Grafting a nanobody onto a zinc-finger domain: which changes help, and why

The surface this nanobody covers is part greasy, part acidic. A strand-and-helix patch offers exposed aromatic and aliphatic side chains, ringed by aspartates and glutamates, and a nearby loop holds out a lone phenylalanine. The target is the transcription factor zinc-finger domain-containing protein from Halodesulfovibrio spirochaetisodalis. All structures and binding effects described here are computed, not measured in a lab.

Target sequence: MVKYIEIEKSGQIYCSDCEQGWIKKFFLKKIKKDIFVCDECESLWFSLKGIILEQSDFFTGYLKRKGYITTEGFDDWDSILEDGDYVNFDEIKDFVEKHKIKVVVLE
Starting nanobody sequence: QVQLVETGGGLVQTGGSLRLSCKASGRTDDIYRMGWFRQAPGKERDFVAKIEYGDDSTTYADSVKGRFTISRDNASNMVYLLMNNLKPEDTAVYYCAAVVYDEGLRRGFRRSVYWGQGTQVTVSS

Predicted complex (target, then binder):
Amino acid sequence: MVKYIEIEKSGQIYCSDCEQGWIKKFFLKKIKKDIFVCDECESLWFSLKGIILEQSDFFTGYLKRKGYITTEGFDDWDSILEDGDYVNFDEIKDFVEKHKIKVVVLE
Amino acid sequence: QVQLVETGGGLVQTGGSLRLSCKASGRTDDIYRMGWFRQAPGKERDFVAKIEYGDDSTTYADSVKGRFTISRDNASNMVYLLMNNLKPEDTAVYYCAAVVYDEGLRRGFRRSVYWGQGTQVTVSS
């Protein structure tokens, strides 16, 4: 469990692993589920609560390990992923409050 | 969008040579990787060779190393596959593929892969 989360004023959530990227939602078509990925370091979580509670995976590594993409690099990403929006703090606000996680607003 | 057209396929004897060509047109400025794949009847599409536009590094499937050479010509938007010492097991439809640059995950641009319609290569024994 992370000790605190950092957010932009507009609500984007900074990645706890690299502190530079924001967490973006994608729909992973092969498993028909949302996943959550840092847009800089590619840390990967499988749930909104997991961003706080769970150790991240590595996005490209996970996809390769599952056989969803190849090492040659000719995968049709539109057939694998559907882009969603950046996660907004409002989506996890109640959970953050319940667990008393410190929120730091960055400039 | 990118369109790819393969040419140069045909019938050739074992031990022979062919050069396949792939012409890219459309939004070609953002291509950063080109490659060749092949598909024999009833089989999956297999990787053959790729070339990275950044440093022109090449990678080959083990089955074609030393026999096939991928190259490109920036001025003409052409990618080539020179196939030497052809064997009956090289018989397949050969497809050209292009990967178009995306700006990573941040901007929502995804990598796109475009495929040609293929050209038949038949190697007779």

Residues are counted sequentially along each chain, not by an antibody numbering scheme. On the target, the greasy patch is F26, F59, W77 and L81, the acidic residues around it include D39, E42, D78 and D83, and the loop phenylalanine is F74, next to E72, G73 and D75. For the starting nanobody the modelling gives no placement that can be trusted, so its contacts can't be described. Each variant below is compared with the parent, meaning the best design so far. From the residues swapped, you can try to guess each result before reading on.

The first variant makes two changes in CDR3, the long loop that reaches furthest into the target: G104R and R110I. Predicted affinity increases, and this becomes the parent. There is no reliable "before" picture, but in the new model R104 forms a salt bridge with the target's D78, lies against D83, and hydrogen-bonds to K24 through its backbone. I110 sits among F26, F59, W77 and L81. A positive residue facing acids and a greasy one in a greasy patch both make chemical sense, though the pair was only tried together, so neither can claim the gain.

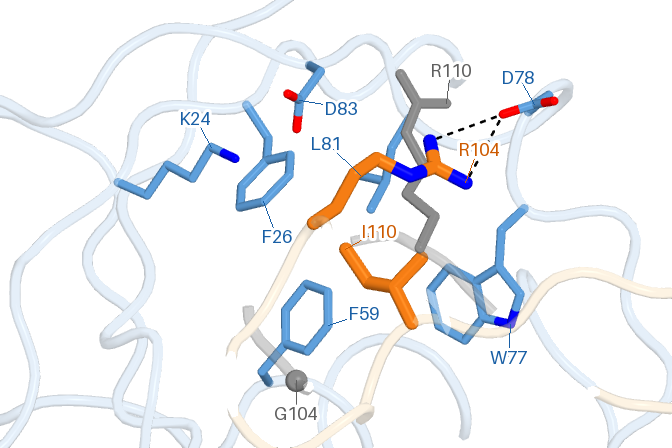
Close-up of G104R and R110I, with the old binder laid onto the new pose: old side chains gray, new ones orange, and target residues K24, F26, F59, W77, D78, L81 and D83 blue. The close-ups each come from a single predicted structure, whose polar contacts are dashed; the description keeps to bonds found in a majority of the models.

Next comes G35I, in CDR1. This is expected to hurt binding badly, and the parent stays. G35 has only a marginal contact with the target's F74, while with isoleucine the model no longer finds a trustworthy placement at all. Probably there is little room for a bulkier side chain here.

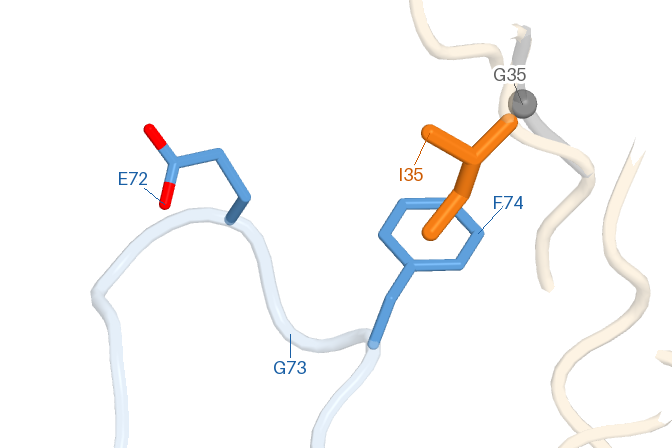
Close-up of G35I, with the variant laid onto the earlier design's pose, showing target residues E72, G73 and F74.

R111P changes a CDR3 residue next to I110. The predicted effect is strongly positive, and P111 joins the parent. R111 only grazes the target's D75 and W77, whereas the proline rests squarely against W77. L105 also gains a contact with K24, while R104 loses its contact with D83 and F109 its contact with C41. A likely reason is that proline's compact, nonpolar ring suits the flat face of a tryptophan better than a long charged chain does.

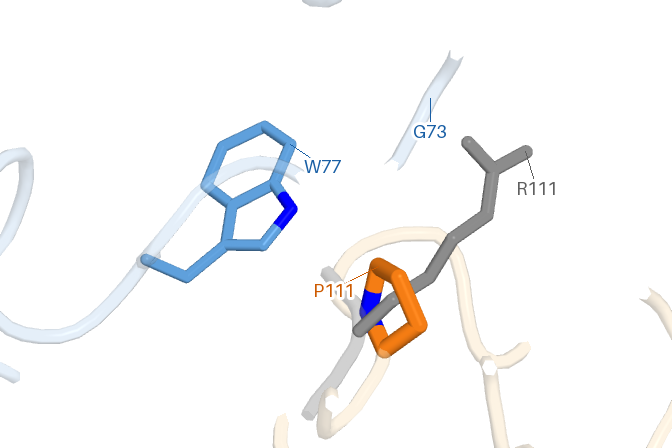
Close-up of R111P, with target residues G73 and W77.

A97Y is a change at the base of CDR3. Predicted binding is far weaker, so the parent is unchanged. In the parent, A97 nestles against the target's F74. With tyrosine, the model can't place the nanobody reliably, so there are no new contacts to read. The small alanine is probably there because the space beside F74 is tight.

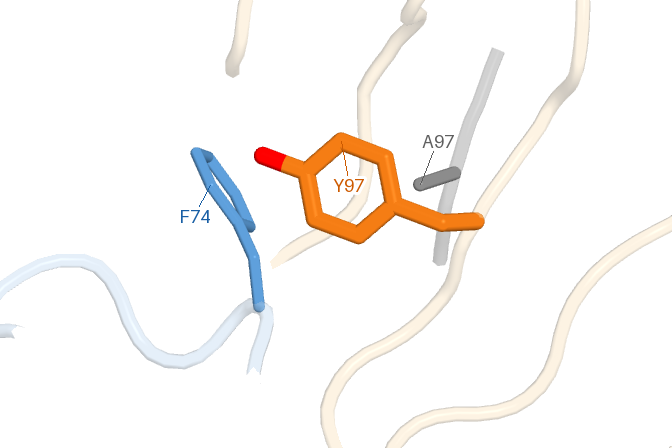
Close-up of A97Y, with target residue F74.

The following variant pairs A97F with F109H, both in CDR3. It is much inferior by the score and is dropped. The parent's A97 touches F74, and its F109 lies against D39 and E42, but the variant has no dependable pose to compare. A large ring at 97 may again be too big for its surroundings, yet the histidine came along with it, so the blame can't be divided.

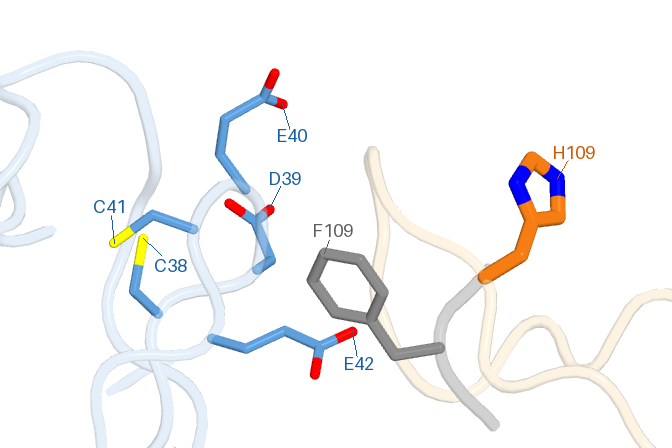
Close-up of F109H, with target residues C38, D39, E40, C41 and E42.

L105F and F109M, again both in CDR3, are also made together. Predicted binding is about the same, and the parent stays. F105 trades L105's contacts with K24 and D39 for one with D83, keeping F26. M109 spreads more widely than F109, reaching F26, V37 and F59 as well as D39 and E42. Against that, R104 loses its salt bridge with D78 and its backbone hydrogen bond to K24, and R106 loses a backbone pairing with D39. Extra greasy contact and lost polar contact may roughly cancel.

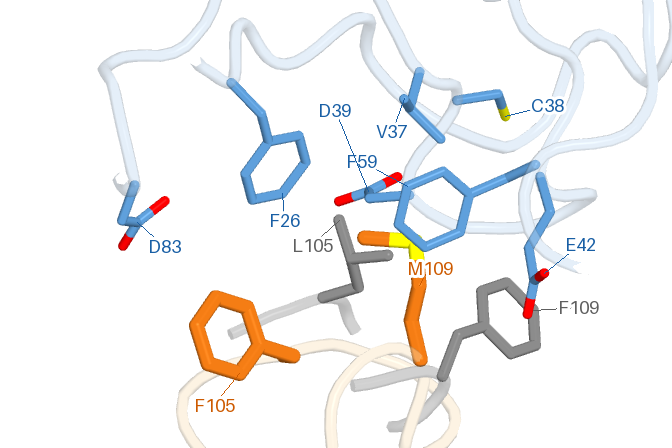
Close-up of L105F and F109M, with target residues F26, V37, C38, D39, E42, F59 and D83.

D29S swaps an acid for a small polar residue in CDR1. By the score there is essentially no difference, and the change is not kept. Neither D29 nor S29 makes a lasting contact with the target, which fits a flat result.

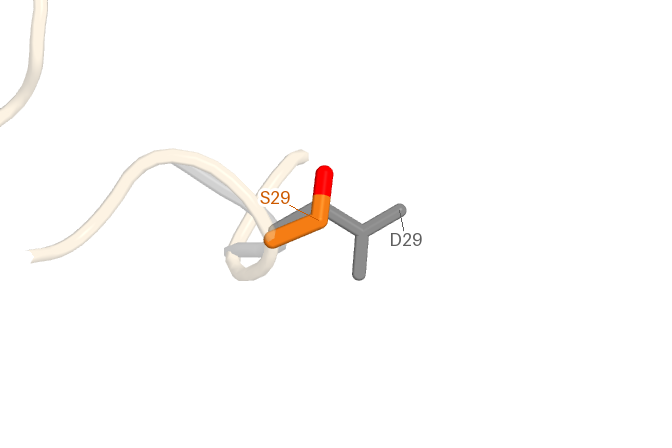
Close-up of D29S, where no target residue is close enough to be drawn.

I110M returns to the greasy patch in CDR3. The variant is inferior by the score, and isoleucine stays in the parent. M110 touches the same four target residues as I110 does: F26, F59, W77 and L81. The only listed loss is L105's contact with K24. Contacts alone don't account for much here, though the branched, stiffer isoleucine may simply fill the patch better than a floppy methionine.

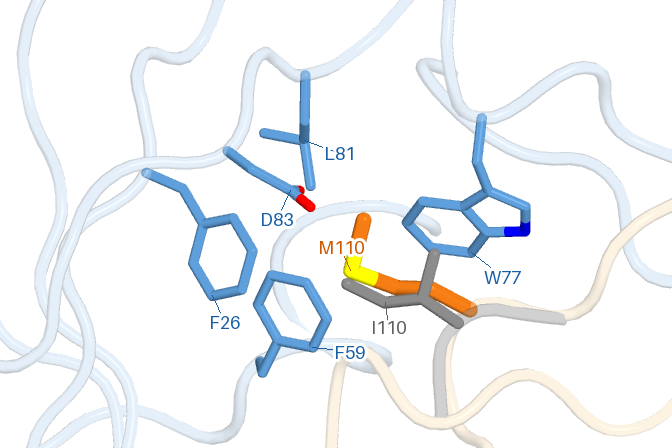
Close-up of I110M, with target residues F26, F59, W77, L81 and D83.

L105T shortens a CDR3 side chain and makes it polar. Predicted affinity increases, and T105 enters the parent. On paper this looks like a loss, because L105 touches K24, F26 and D39 while T105 keeps only D39. Its neighbors do more, however: R104 regains its contact with D83, and R106 reaches W22. Perhaps a small polar residue is more at ease beside charged K24 and D39, and lets the arginines settle.

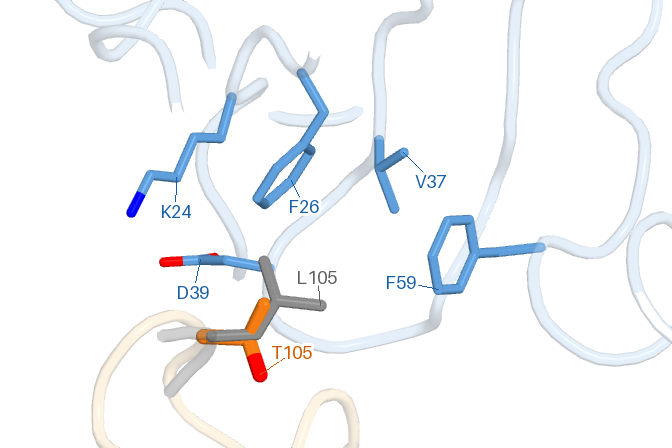
Close-up of L105T, with target residues K24, F26, V37, D39 and F59.

R33K in CDR1 is combined with P111L in CDR3. Together they are expected to hurt a great deal, and the parent stands. R33's side chain hydrogen-bonds to the backbone of G73 and lies on F74. K33 holds on in a similar way, bonding to the backbone of E72 and touching G73 and F74. L111, by contrast, has only fleeting contact with D75 and W77, where P111 sits firmly on W77. That makes the leucine the likelier culprit, but this pairing can't prove it.

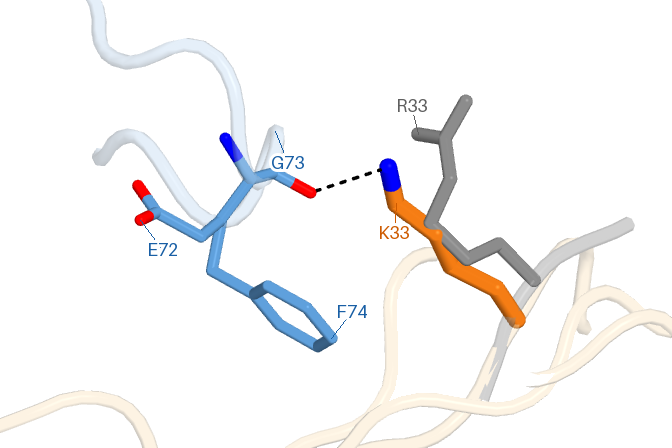
Close-up of R33K, with target residues E72, G73 and F74.

V113T, near the end of CDR3, replaces one branched side chain with another of similar size that carries a hydroxyl. Predicted binding is weaker, and the parent doesn't change. T113 still touches F74, as V113 does, and even adds a hydrogen bond to the backbone of D75. Meanwhile R104 loses its backbone hydrogen bond to K24, its salt bridge with D78 and its contact with D83. The new bond probably doesn't repay those losses.

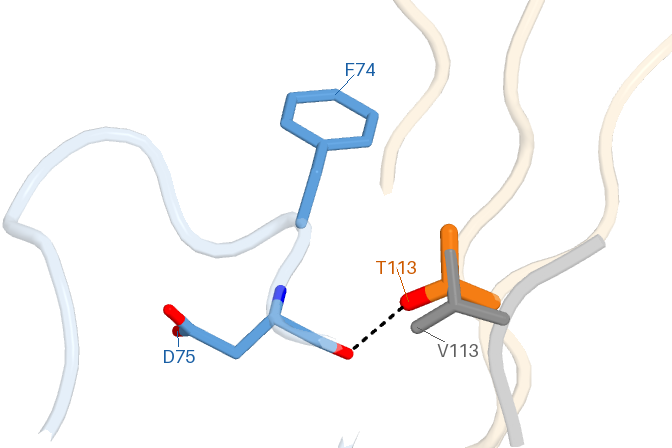
Close-up of V113T, with target residues F74 and D75.

Y32L is a CDR1 change away from the interface. It is superior by the score, so L32 is carried forward. Neither Y32 nor L32 has a lasting target contact. The one listed gain is elsewhere, a salt bridge between the binder's R107 and the target's E42. How a change at 32 would bring that about isn't clear from the contacts.

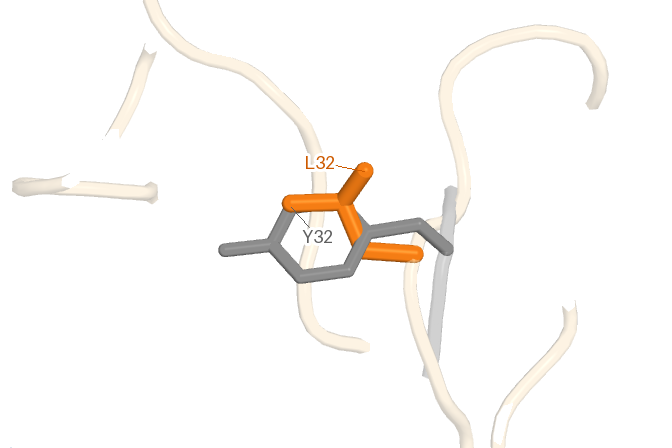
Close-up of Y32L, where no target residue is close enough to be drawn.

R106G strips the side chain from an arginine in the middle of CDR3. The predicted effect is strongly negative, and the parent keeps R106. That arginine forms a salt bridge with D39, hydrogen-bonds to the backbone of Q20 through its side chain, and pairs backbone to backbone with D39. G106 has no steady contact, and R107 also loses its bonds to E40's backbone and to E42. Without a positive charge, nothing at 106 can answer the acid at D39.

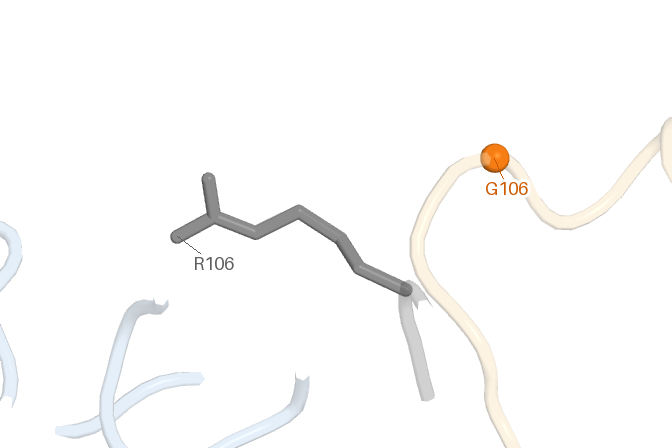
Close-up of R106G, with the old binder laid onto the new pose and no target residue close enough to be drawn.

G35F puts a large aromatic ring at the CDR1 glycine. Predicted affinity decreases sharply, and the parent stays. F35 does gain a real contact with F74, where G35 has only a slight one. Around it, though, R33 comes away from F74, F47 from E72, and K50 loses its hydrogen bond to the backbone of T71. The ring seems to take up space its neighbors need.

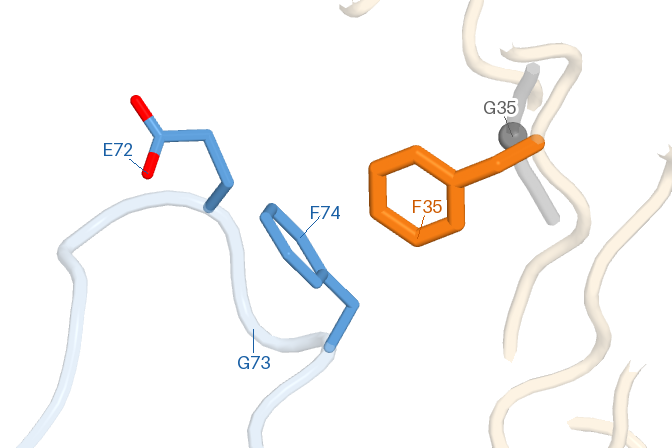
Close-up of G35F, with target residues E72, G73 and F74.

M34E in CDR1 comes together with V113P in CDR3. Predicted binding is much weaker, and neither change is kept. E34 has the same slight contact with F74 that M34 has. P113 gives up V113's firm hold on F74 for glancing contacts with F74, D75 and D76. R106 gains a salt bridge with E40, while R107 loses its bond to E40's backbone. A new negative charge near an acidic loop is a plausible problem, as is the weaker grip on F74, but the two can't be separated.

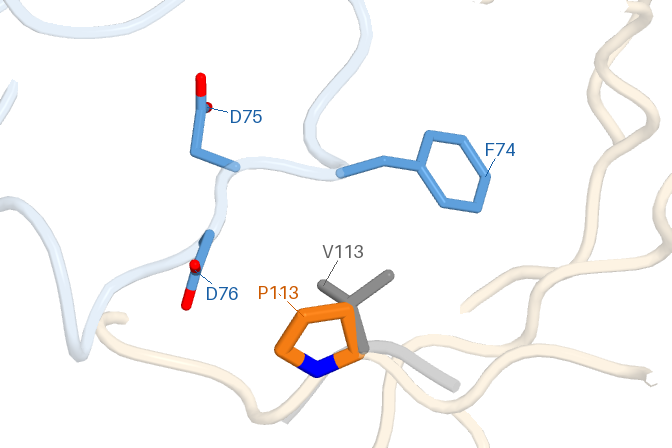
Close-up of V113P, with target residues F74, D75 and D76.

F109P swaps an aromatic ring for proline in CDR3. This is expected to hurt severely, and F109 remains in the parent. F109 touches V37, D39, E42 and F59, and P109 covers nearly as much: F26, V37, E42 and F59. The salt bridges are reshuffled, with R107 now pairing with D78 and D83 while R104 loses both of those and its backbone bond to K24. Proline's constraint on the backbone probably shifts the loop, since the contact at 109 itself is largely kept.

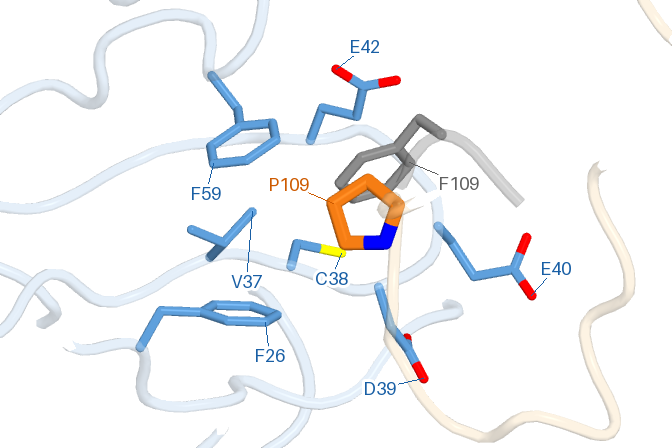
Close-up of F109P, with target residues F26, V37, C38, D39, E40, E42 and F59.

R106L keeps a long side chain at 106 but removes its charge. The variant is far inferior by the score, and the parent holds. L106 still touches D39 and keeps the backbone pairing with it, but the salt bridge and the side-chain bond to Q20's backbone are gone. R104 also loses D83, and R107 loses E40's backbone and E42. Greasy bulk is evidently a poor substitute for positive charge beside an aspartate.

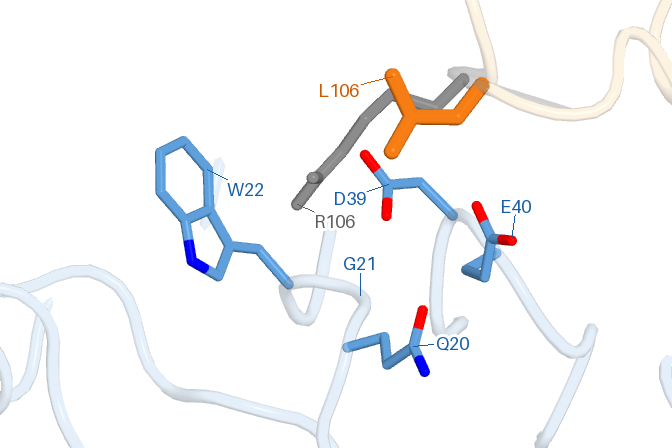
Close-up of R106L, with target residues Q20, G21, W22, D39 and E40.

P111M tests a long, flexible, nonpolar side chain against W77. Predicted binding is far weaker, and P111 stays. M111 makes only a faint contact with the tryptophan that P111 sits against. Being nonpolar is apparently not enough here, and the compact shape of proline seems to matter too.

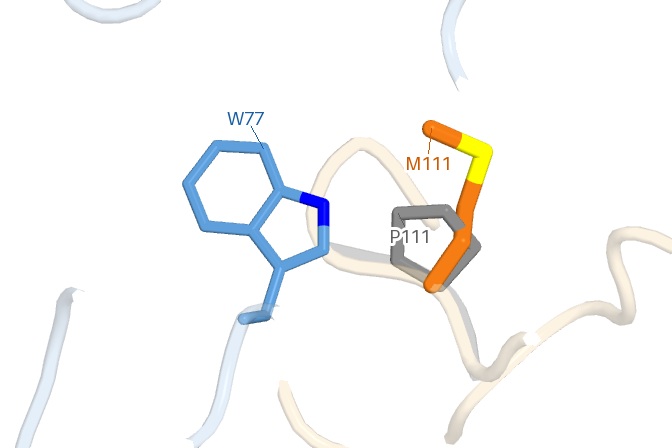
Close-up of P111M, with target residue W77.

That leaves the parent from Y32L as the best design overall. It carries Y32L, G104R, L105T, R110I and R111P, and its predicted binding is far stronger than the starting design's, with a pose the model is now confident in.

Final nanobody sequence: QVQLVETGGGLVQTGGSLRLSCKASGRTDDILRMGWFRQAPGKERDFVAKIEYGDDSTTYADSVKGRFTISRDNASNMVYLLMNNLKPEDTAVYYCAAVVYDERTRRGFIPSVYWGQGTQVTVSS

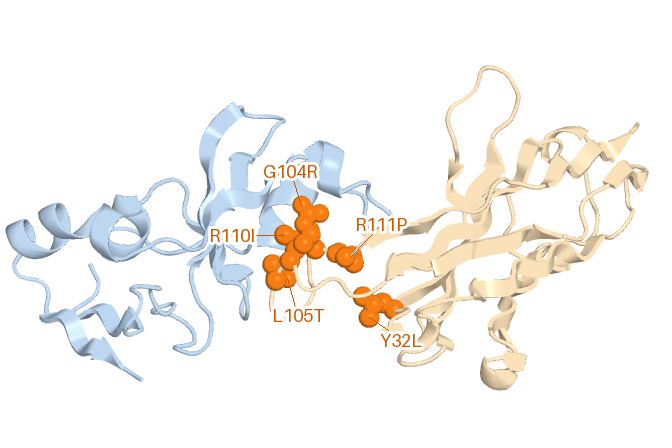
The whole final complex, with the target pale blue, the binder pale orange, and the side chains that differ from the start shown as orange spheres.

What does this target want from a binder? The predictions favor a CDR3 that mixes positive charge with compact greasy residues. Position 106 should be arginine, to answer D39; both glycine and leucine cost a great deal. Arginine at 104 suits D78 and D83, though it arrived together with I110. R107 reaches E40 and E42 in the final model, but was never varied. For the greasy patch, isoleucine at 110 is preferred over methionine, and proline at 111 is the clear favorite against W77, with arginine and methionine both well behind. Phenylalanine serves well at 109; proline there is harmful, while methionine came out level only alongside L105F. At 105, small, polar threonine beats leucine.

Around F74, keep things small: glycine at 35, since isoleucine and phenylalanine both fail there, and alanine at 97, where tyrosine fails. Valine at 113 is favored over threonine. R33 and K50 also hold this loop in the model, but K50 was never changed and R33 only alongside P111L, so their worth is less certain. Leucine at 32 helps for reasons the contacts don't show. Above all, avoid bulk beside F74, loss of charge opposite D39, and long, flexible side chains against W77.